The target is a bacterial MmcQ/YjbR family DNA-binding protein.

Target sequence: MVPRTPKAHPQREAFLAFALTLPEAWEDFPWGESVAKVKKKVFVFFGVELSGALKLCVKLPASGREALELDEAEPAGYGLGKSGWVVIEYGPKEKADPDQVRDWILESYCAVAPKALAAQVE

Starting nanobody, numbered sequentially along the chain: QVQLAESGGGLVQPGGSLRLSCSASGGLSGIFGVGWYRQAPGKQRELVASISIVFDGRTNYADSVKGRFTISRDNVEKRVYLEMNNLKPEDTAVYYCNAGTPSVDYWGQGTQVTVSS

The two are predicted to dock like this:
């Protein structure tokens, strides 16, 4: 019998599934963290939190300044924030706006994907 | 560009300890995560321990090393360490330092750890 994993935030699987619908998106686990990639590039990190919190890290060259006005958002550390990466966190009982999170995932995808693939979803 | 250099490998008796160090030329800015992987002969490379920099330094360990190995990072010296205690023959492998950006993974050349009587 395989031990159960800690309970994930209720919306995590839906956002991961959405990310993986994007052209040539695939899931990888660098350093044990779930990420969605296109080619060799990460476009979203999904944190695994024992608390049940949902943590995302996405690249937001267009909406990043507006996103950083939100309490749930902060620049990614260690120089990544200067490159437009934003960490967004929702507590275990906090509900994310699914349209907003999907828009952020799309923006990040288009920021890193090859132009031909990004054009398919714009 | 980041160049990674490992040190601290060697021959050690079962029950012994080693400390691996990884230095990063060019610094660690823009790195999403760092970690140690290992590869024993005839086996696939496996994650041993990692630090997720993007998520405030959360550590992750393979089940086989939990309680015996500790990963740490020194932001001032820009080094990553793996403290290995209570070493066992099955820990024998080449150990690789790894650091990743959104676009590129960097790998060291590896350091041999041999645990033998």
């Amino acid at each position: 019998m395989v031990p159960r994993t800690p309970k994930a935030h209720p919306q995590r699987e839906a956002f991961l599934a959405f990310a993986l619908t994007l052209p040539e998106a695939w899931e990888d686990f660098p350093w044990g963290e779930s990420v969605a990639k296109v080619k060799k590039k990460v476009f979203v990190f999904f944190g695994v939190e024992l608390s049940g919190a949902l943590k995302l890290c996405v690249k937001l060259p267009a909406s990043g300044r507006e996103a950083l006005e939100l309490d749930e958002a902060e620049p990614a550390g260690y120089g990544l924030g200067k490159s437009g990466w934003v960490v967004i966190e929702y507590g275990p009982k906090e509900k994310a706006d699914p349209d907003q999170v999907r828009d952020w995932i799309l923006e990040s995808y288009c920021a890193v994907a090859p132009k031909a693939l990004a054009a398919q979803v714009e | 560009q980041v160049q990674l250099a490992e040190s601290g490998g060697g021959l050690v008796q079962p029950g012994g300890s080693l400390r691996l160090s990884c230095s990063a030329s060019g610094g660690l800015s823009g790195i999403f995560g760092v970690g140690w992987y290992r590869q024993a002969p005839g086996k696939q490379r496996e994650l041993v321990a990692s630090i997720s920099i993007v998520f405030d330094g959360r550590t992750n360990y393979a089940d086989s090393v939990k309680g015996r190995f500790t990963i740490s990072r020194d932001n001032v010296e820009k080094r990553v360490y793996l403290e290995m205690n209570n070493l066992k023959p099955e820990d024998t492998a080449v150990y690789y330092c790894n650091a990743g950006t959104p676009s590129v993974d960097y790998w060291g050349q590896g350091t041999q750890v041999t645990v033998s009587s």

All structures and binding effects described here are computed predictions, not measurements.

The first design makes the swap S52D in the binder's CDR2, where serine rests against target E33. Under S52D, predicted binding to the target is far worse than for the starting nanobody, which remains the current lead. No reliable bound structure emerges, but a likely cause is repulsion between the new carboxylate and that of target E33.

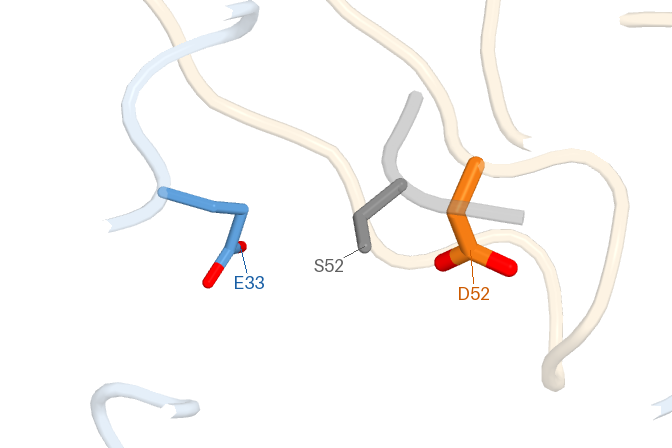
S52D is laid onto the earlier pose beside target E33, with the old side chain gray, the new one orange and target residues blue. These views use one predicted model apiece and draw its polar contacts as dashes; some don't hold up in repeat predictions, and the text doesn't count them.

S103D replaces a CDR3 serine that lies against target K41. Carrying S103D, the binder forms a predicted interaction that roughly matches that of the current lead, and the swap is not kept. The aspartate only grazes target K40 and K41. Its charge suits these lysines, but it may be too short to pair with either.

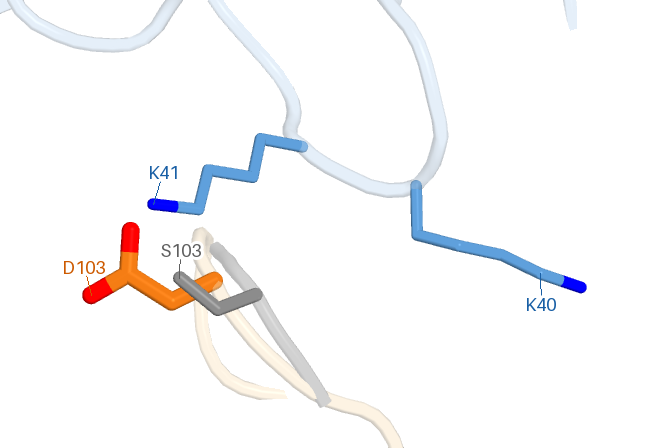
S103D is shown with target K40 and K41.

F32Y and V54R alter two hydrophobic binder residues: F32 in CDR1 contacts target W31, V42, F45, L80 and W85, while V54 in CDR2 contacts target F45 and C57. Should the binder carry both, its predicted affinity falls sharply. The model cannot place this design with confidence. Burying a hydroxyl or a charge against this nonpolar surface is probably costly, though either swap could be responsible.

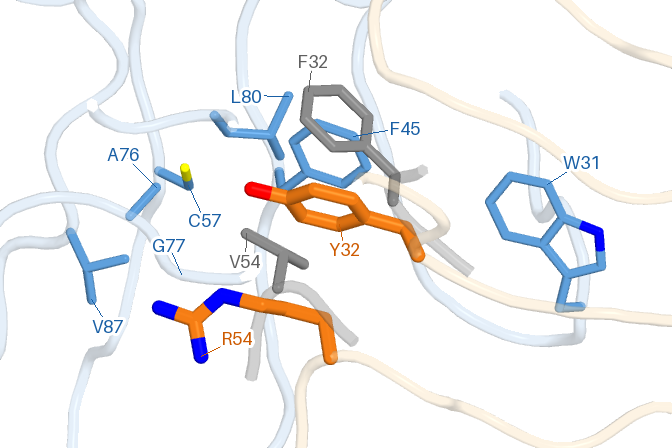
F32Y and V54R are shown with target residues including W31, F45, C57 and L80.

V54E changes the same valine beside target F45 and C57, and P102W replaces a CDR3 proline that touches target W85 and shares a backbone hydrogen bond with target V42. The pair is expected to lower affinity greatly. The binding geometry is uncertain, so a buried charge and crowding by tryptophan are only plausible explanations.

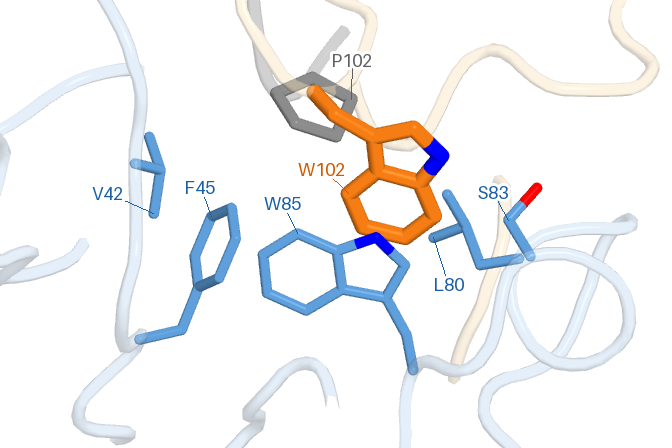
P102W is laid onto the earlier pose among target V42, F45, L80, S83 and W85.

G33A adds a methyl group to a CDR1 glycine that just brushes target W31, while P102L replaces the proline beside target V42 and W85. Compared with the current lead, these swaps produce looser predicted binding. There is no dependable pose to explain why. Both can alter loop conformation, and their effects cannot be separated here.

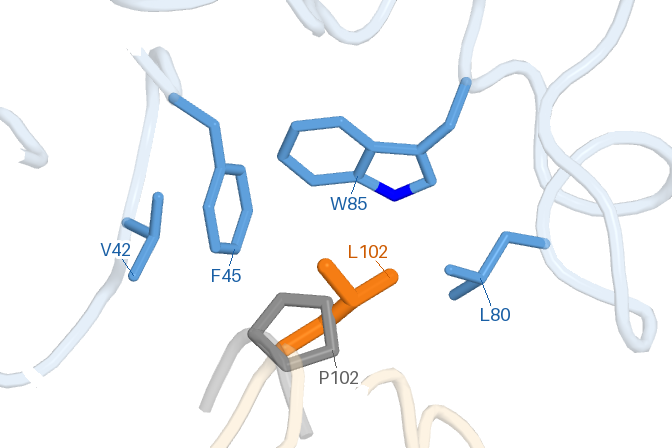
P102L is laid onto the earlier pose near target V42, F45, L80 and W85.

I53N changes a CDR2 residue lying against target Y78, and S103E changes the serine beside target K41. On this prediction, the two swaps would make binding stronger, and the design becomes the current lead. Binder N53 still touches target Y78, now joined by binder L28, and E103 forms a salt bridge with target K41, although binder P102 loses its backbone hydrogen bond. Glutamate plausibly spans a gap that aspartate cannot, but I53N may share the credit.

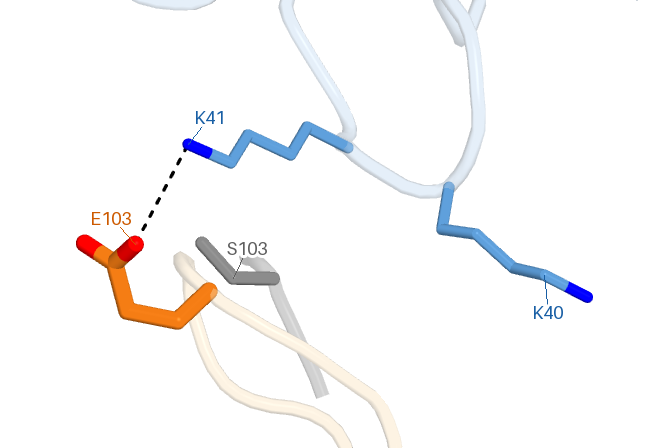
S103E is shown with target K40 and K41.

P102L now comes alone, replacing a proline that in the current lead sits against target L80 and W85. Under this swap, modelled binding is worse. Of those two partners the leucine keeps only W85, and the salt bridges from binder R58 to target E33 and from binder E103 to target K41 disappear. Proline's compact, rigid ring may help set CDR3 in a position that supports the surrounding contacts.

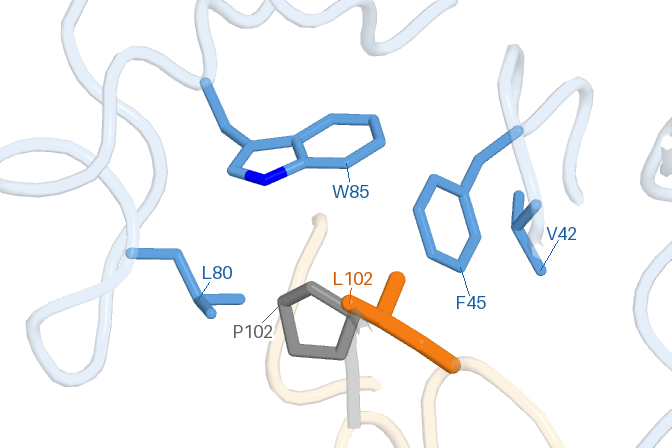
P102L is shown with target V42, F45, L80 and W85.

I31V trims a CDR1 residue in glancing contact with target Y78 and L80, and N53R lengthens the side chain resting on target Y78. Carrying both, the binder forms a computed interaction about equal to that of the current lead, which is retained. The arginine still meets Y78, while binder L28, S29 and G30 lose their contacts with it. Gains elsewhere, including a hydrogen bond from binder N60 to the backbone of target W31, may compensate.

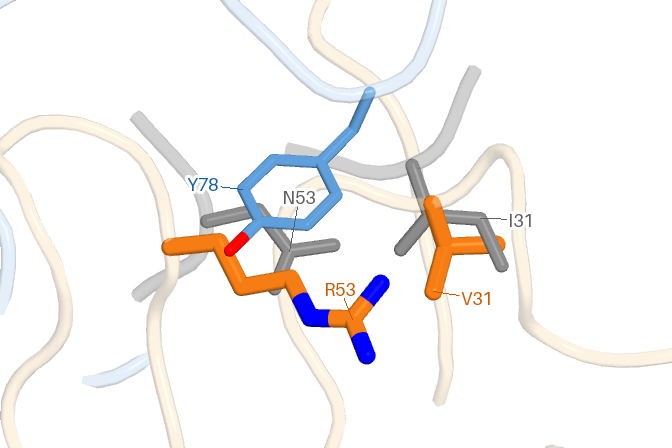
N53R and I31V are shown with target Y78.

V54F enlarges the valine against target F45 and C57, and G100F replaces a CDR3 glycine that scarcely reaches target W31. Should the binder carry these swaps, its predicted affinity drops steeply. Binder F54 touches target F45 and L80, and F100 spreads across target P30, W31, K37, V42 and F45. However, binder S50 loses its hydrogen bond to the backbone of target W31. The rings may gain their contacts by disturbing a better existing fit.

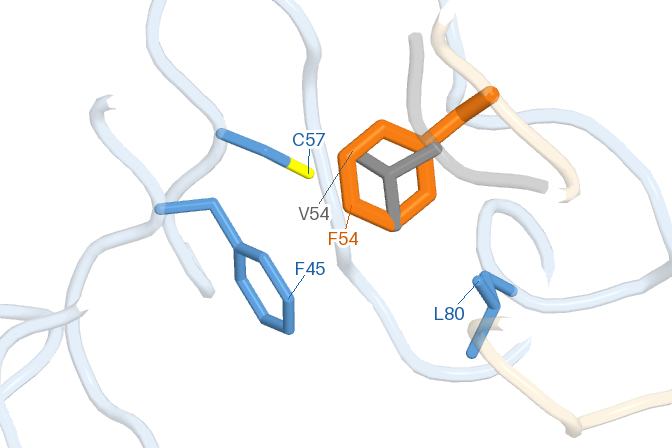
V54F is shown with target F45, C57 and L80.

F55Q replaces a CDR2 ring that covers target E33, F45, G47, K55, L56 and C57, while D105Q neutralizes a CDR3 residue lightly touching target W31 and K37. The combination is expected to lower affinity. Binder Q55 keeps target F45 and hydrogen-bonds to the backbone of target V48, Q105 remains marginal, and binder R58 loses its salt bridges to target E33 and E49. Glutamine probably cannot replace a broad aromatic face on these strands.

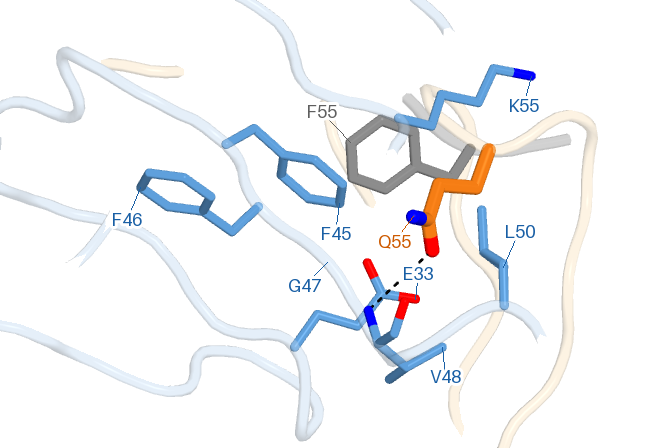
F55Q is shown with target residues including E33, F45, G47, V48 and K55.

D56R and D105G remove two binder aspartates, the first in CDR2 with no stable target contact in the current lead, the second skimming target W31 and K37. Relative to that lead, they produce looser predicted binding. Binder R56 gains a salt bridge with target E74 and a hydrogen bond to the backbone of target P75, while G105 makes no lasting contact. Binder R58 now sits near target K55, so repulsion there, or losing the acid near target K37, may outweigh the gains.

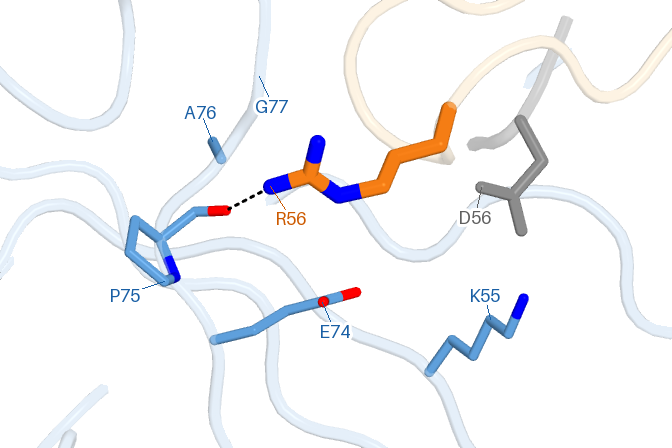
D56R is shown with target K55, E74, P75, A76 and G77.

V104D changes a CDR3 valine that has no consistent contact with the target. On this prediction, V104D would make binding stronger, and it joins I53N and S103E in the current lead. The aspartate lies against target K40 and forms a salt bridge with it. The benefit likely comes from giving an unused position a complementary charge without sacrificing existing contacts.

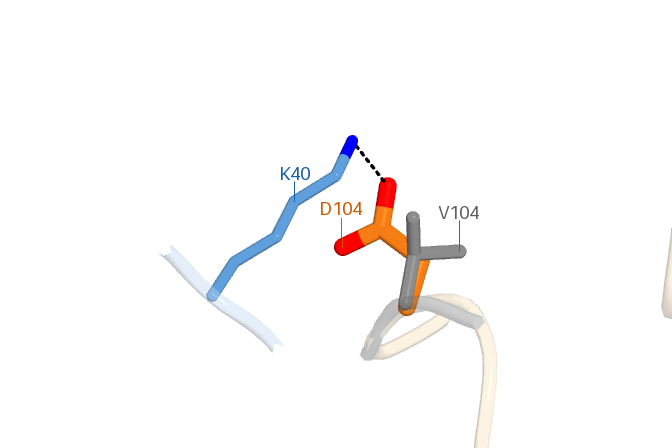
V104D is shown with target K40.

G33E and S52I enlarge two small binder residues that only graze target W31 and E33, respectively. Under these swaps, predicted binding is far worse. Each new side chain now presses on its target neighbour, but binder F55 loses contact with target E33 and C57. Added bulk may displace CDR2, and a carboxylate beside the target tryptophan may be poorly solvated.

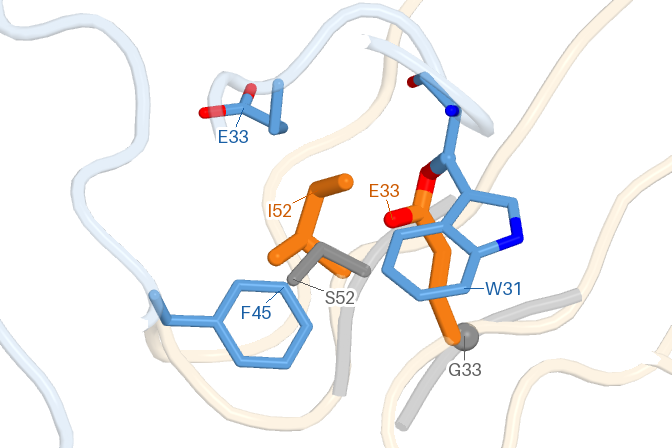
S52I and G33E are shown with target W31, E33 and F45.

F32L replaces the ring nestled among target W31, V42, F45, L80 and W85, and P102L replaces the proline against target L80 and W85. Carrying both, the binder forms a weaker modelled interaction than the current lead. Binder L32 reaches only target W31 and L80, and CDR1 loses its hydrogen bonds to target Y78. Binder L102 adds target F45 and a backbone bond to target V42, apparently to little benefit. Since P102L is unfavorable alone, the cost of F32L remains unclear.

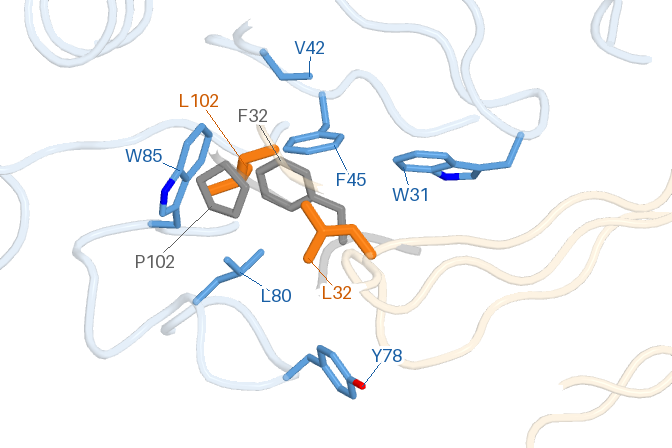
F32L and P102L are shown with target W31, V42, F45, Y78, L80 and W85.

S29Y replaces a CDR1 serine hydrogen-bonded to the backbone of target Y78, and N53V changes another neighbour of that tyrosine. Should the binder carry the pair, its computed affinity falls. Binder Y29 lies on target Y78 and G79 without the hydrogen bond, while V53 keeps its contact. Binder N75 also loses its hydrogen bond to target Y78, and binder D104 its salt bridge, suggesting that the added packing does not repay the lost polar interactions.

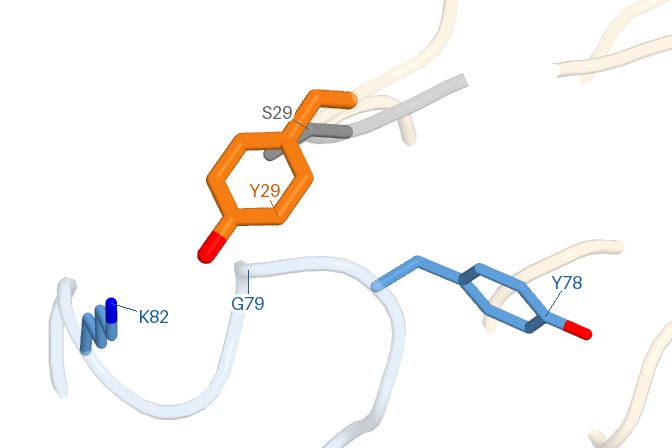
S29Y is shown with target Y78, G79 and K82.

G33A and D105E each add one carbon to a binder residue in faint contact with target W31. Together they are expected to raise affinity greatly, and both enter the current lead. Binder A33 and E105 now sit against target W31, E105 forms a salt bridge with target K37, and framework N60 engages target G32 and E33. Alanine plausibly fills a small gap while glutamate reaches the lysine, although neither swap is tested alone. The earlier setback with G33A may therefore reflect its partner, P102L.

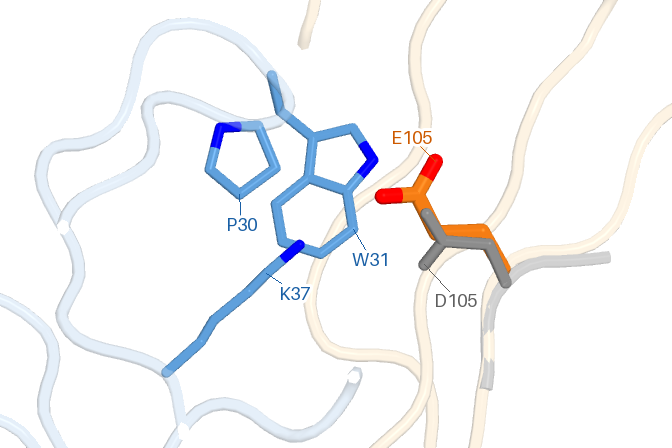
D105E is shown with target P30, W31 and K37.

A33V and S50L enlarge two binder residues that touch target W31, with S50 in CDR2 also hydrogen-bonding to its backbone. Compared with the current lead, they produce much looser predicted binding. Both new side chains still touch the tryptophan, but its backbone loses hydrogen bonds from binder positions 50 and 37, and framework L47 loses contact with it. The site seems to need the serine hydroxyl, small side chains, or both.

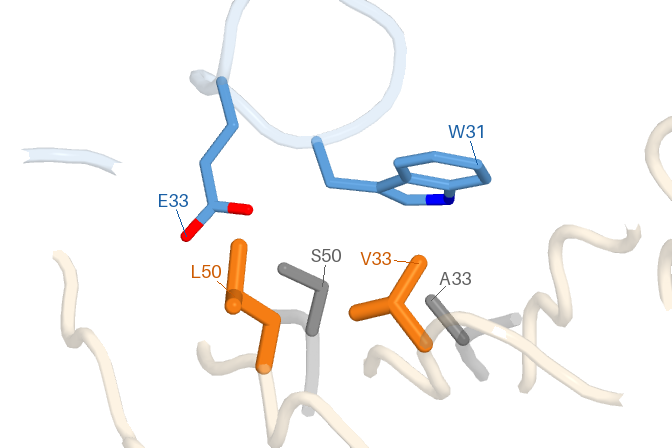
S50L and A33V are shown with target W31 and E33.

F32L and A33L change adjacent CDR1 residues, the ring contacting target W31, V42, F45, L80 and W85 and the methyl against target W31. On this prediction, they would make binding far weaker. Binder L32 keeps only target F45 and L80, while L33 extends across target W31, E33 and F45. Binder E103 loses its salt bridge to target K41. Redistributing bulk here probably shifts how the whole binder seats.

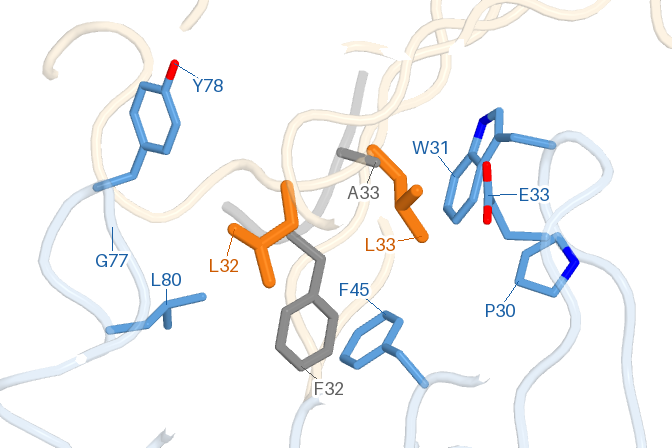
F32L and A33L are shown with target residues including W31, E33, F45, Y78 and L80.

I31E puts a charge on a CDR1 residue that only brushes target L80. Under I31E, predicted binding is worse. The glutamate hardly engages target Y78 or L80, and binder L28 and S29 lose their contacts with Y78, although binder S52 gains a hydrogen bond to target E33. Valine at this position accompanies similar losses with no predicted penalty, so an unpaired charge near a nonpolar surface may be the better explanation.

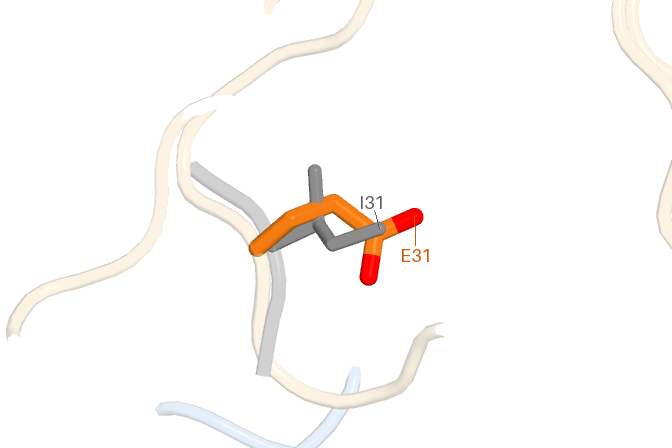
I31E is shown with no target residue close enough to be drawn.

The best design overall carries G33A, I53N, S103E, V104D and D105E. It has a confidently modelled interface and is predicted to bind far better than the starting nanobody.

Final sequence: QVQLAESGGGLVQPGGSLRLSCSASGGLSGIFAVGWYRQAPGKQRELVASISNVFDGRTNYADSVKGRFTISRDNVEKRVYLEMNNLKPEDTAVYYCNAGTPEDEYWGQGTQVTVSS

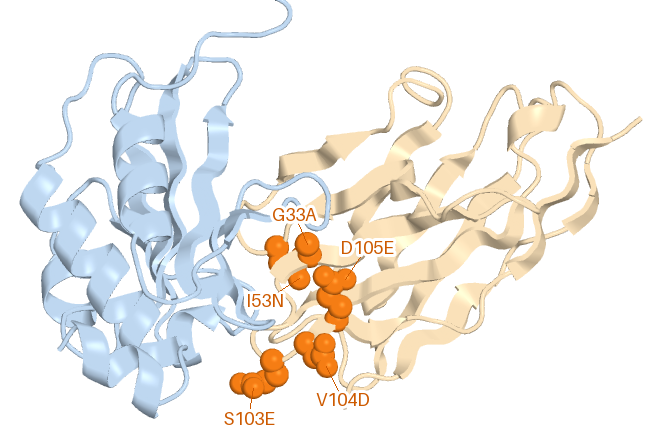
The final complex is shown with the target pale blue, the binder pale orange and the side chains that differ from the start as orange spheres.

The predictions favor a binder that fits closely around target W31 and covers the neighbouring hydrophobic surface. Around that tryptophan, they favor small binder residues, A33 and S50, with hydrogen bonds from S50, Y37, N60 and N98. On the surface formed by target F45, C57, L80 and W85, they favor phenylalanine at binder positions 32 and 55, valine at 54 and proline at 102. Target Y78 is held by hydrogen bonds from binder S29, G30, R73 and N75, while varied side chains at binder position 53 maintain contact with it.

In CDR3, the predictions favor acids that can reach the target's lysines: binder E103 for K41, E105 for K37 and D104 for K40, although that last salt bridge is not evident in the final complex. They disfavor acids at binder positions 31 and 52 and, on the less direct evidence of paired swaps, charge or extra bulk at 54, anything larger than alanine at 33, and added packing that costs established hydrogen bonds.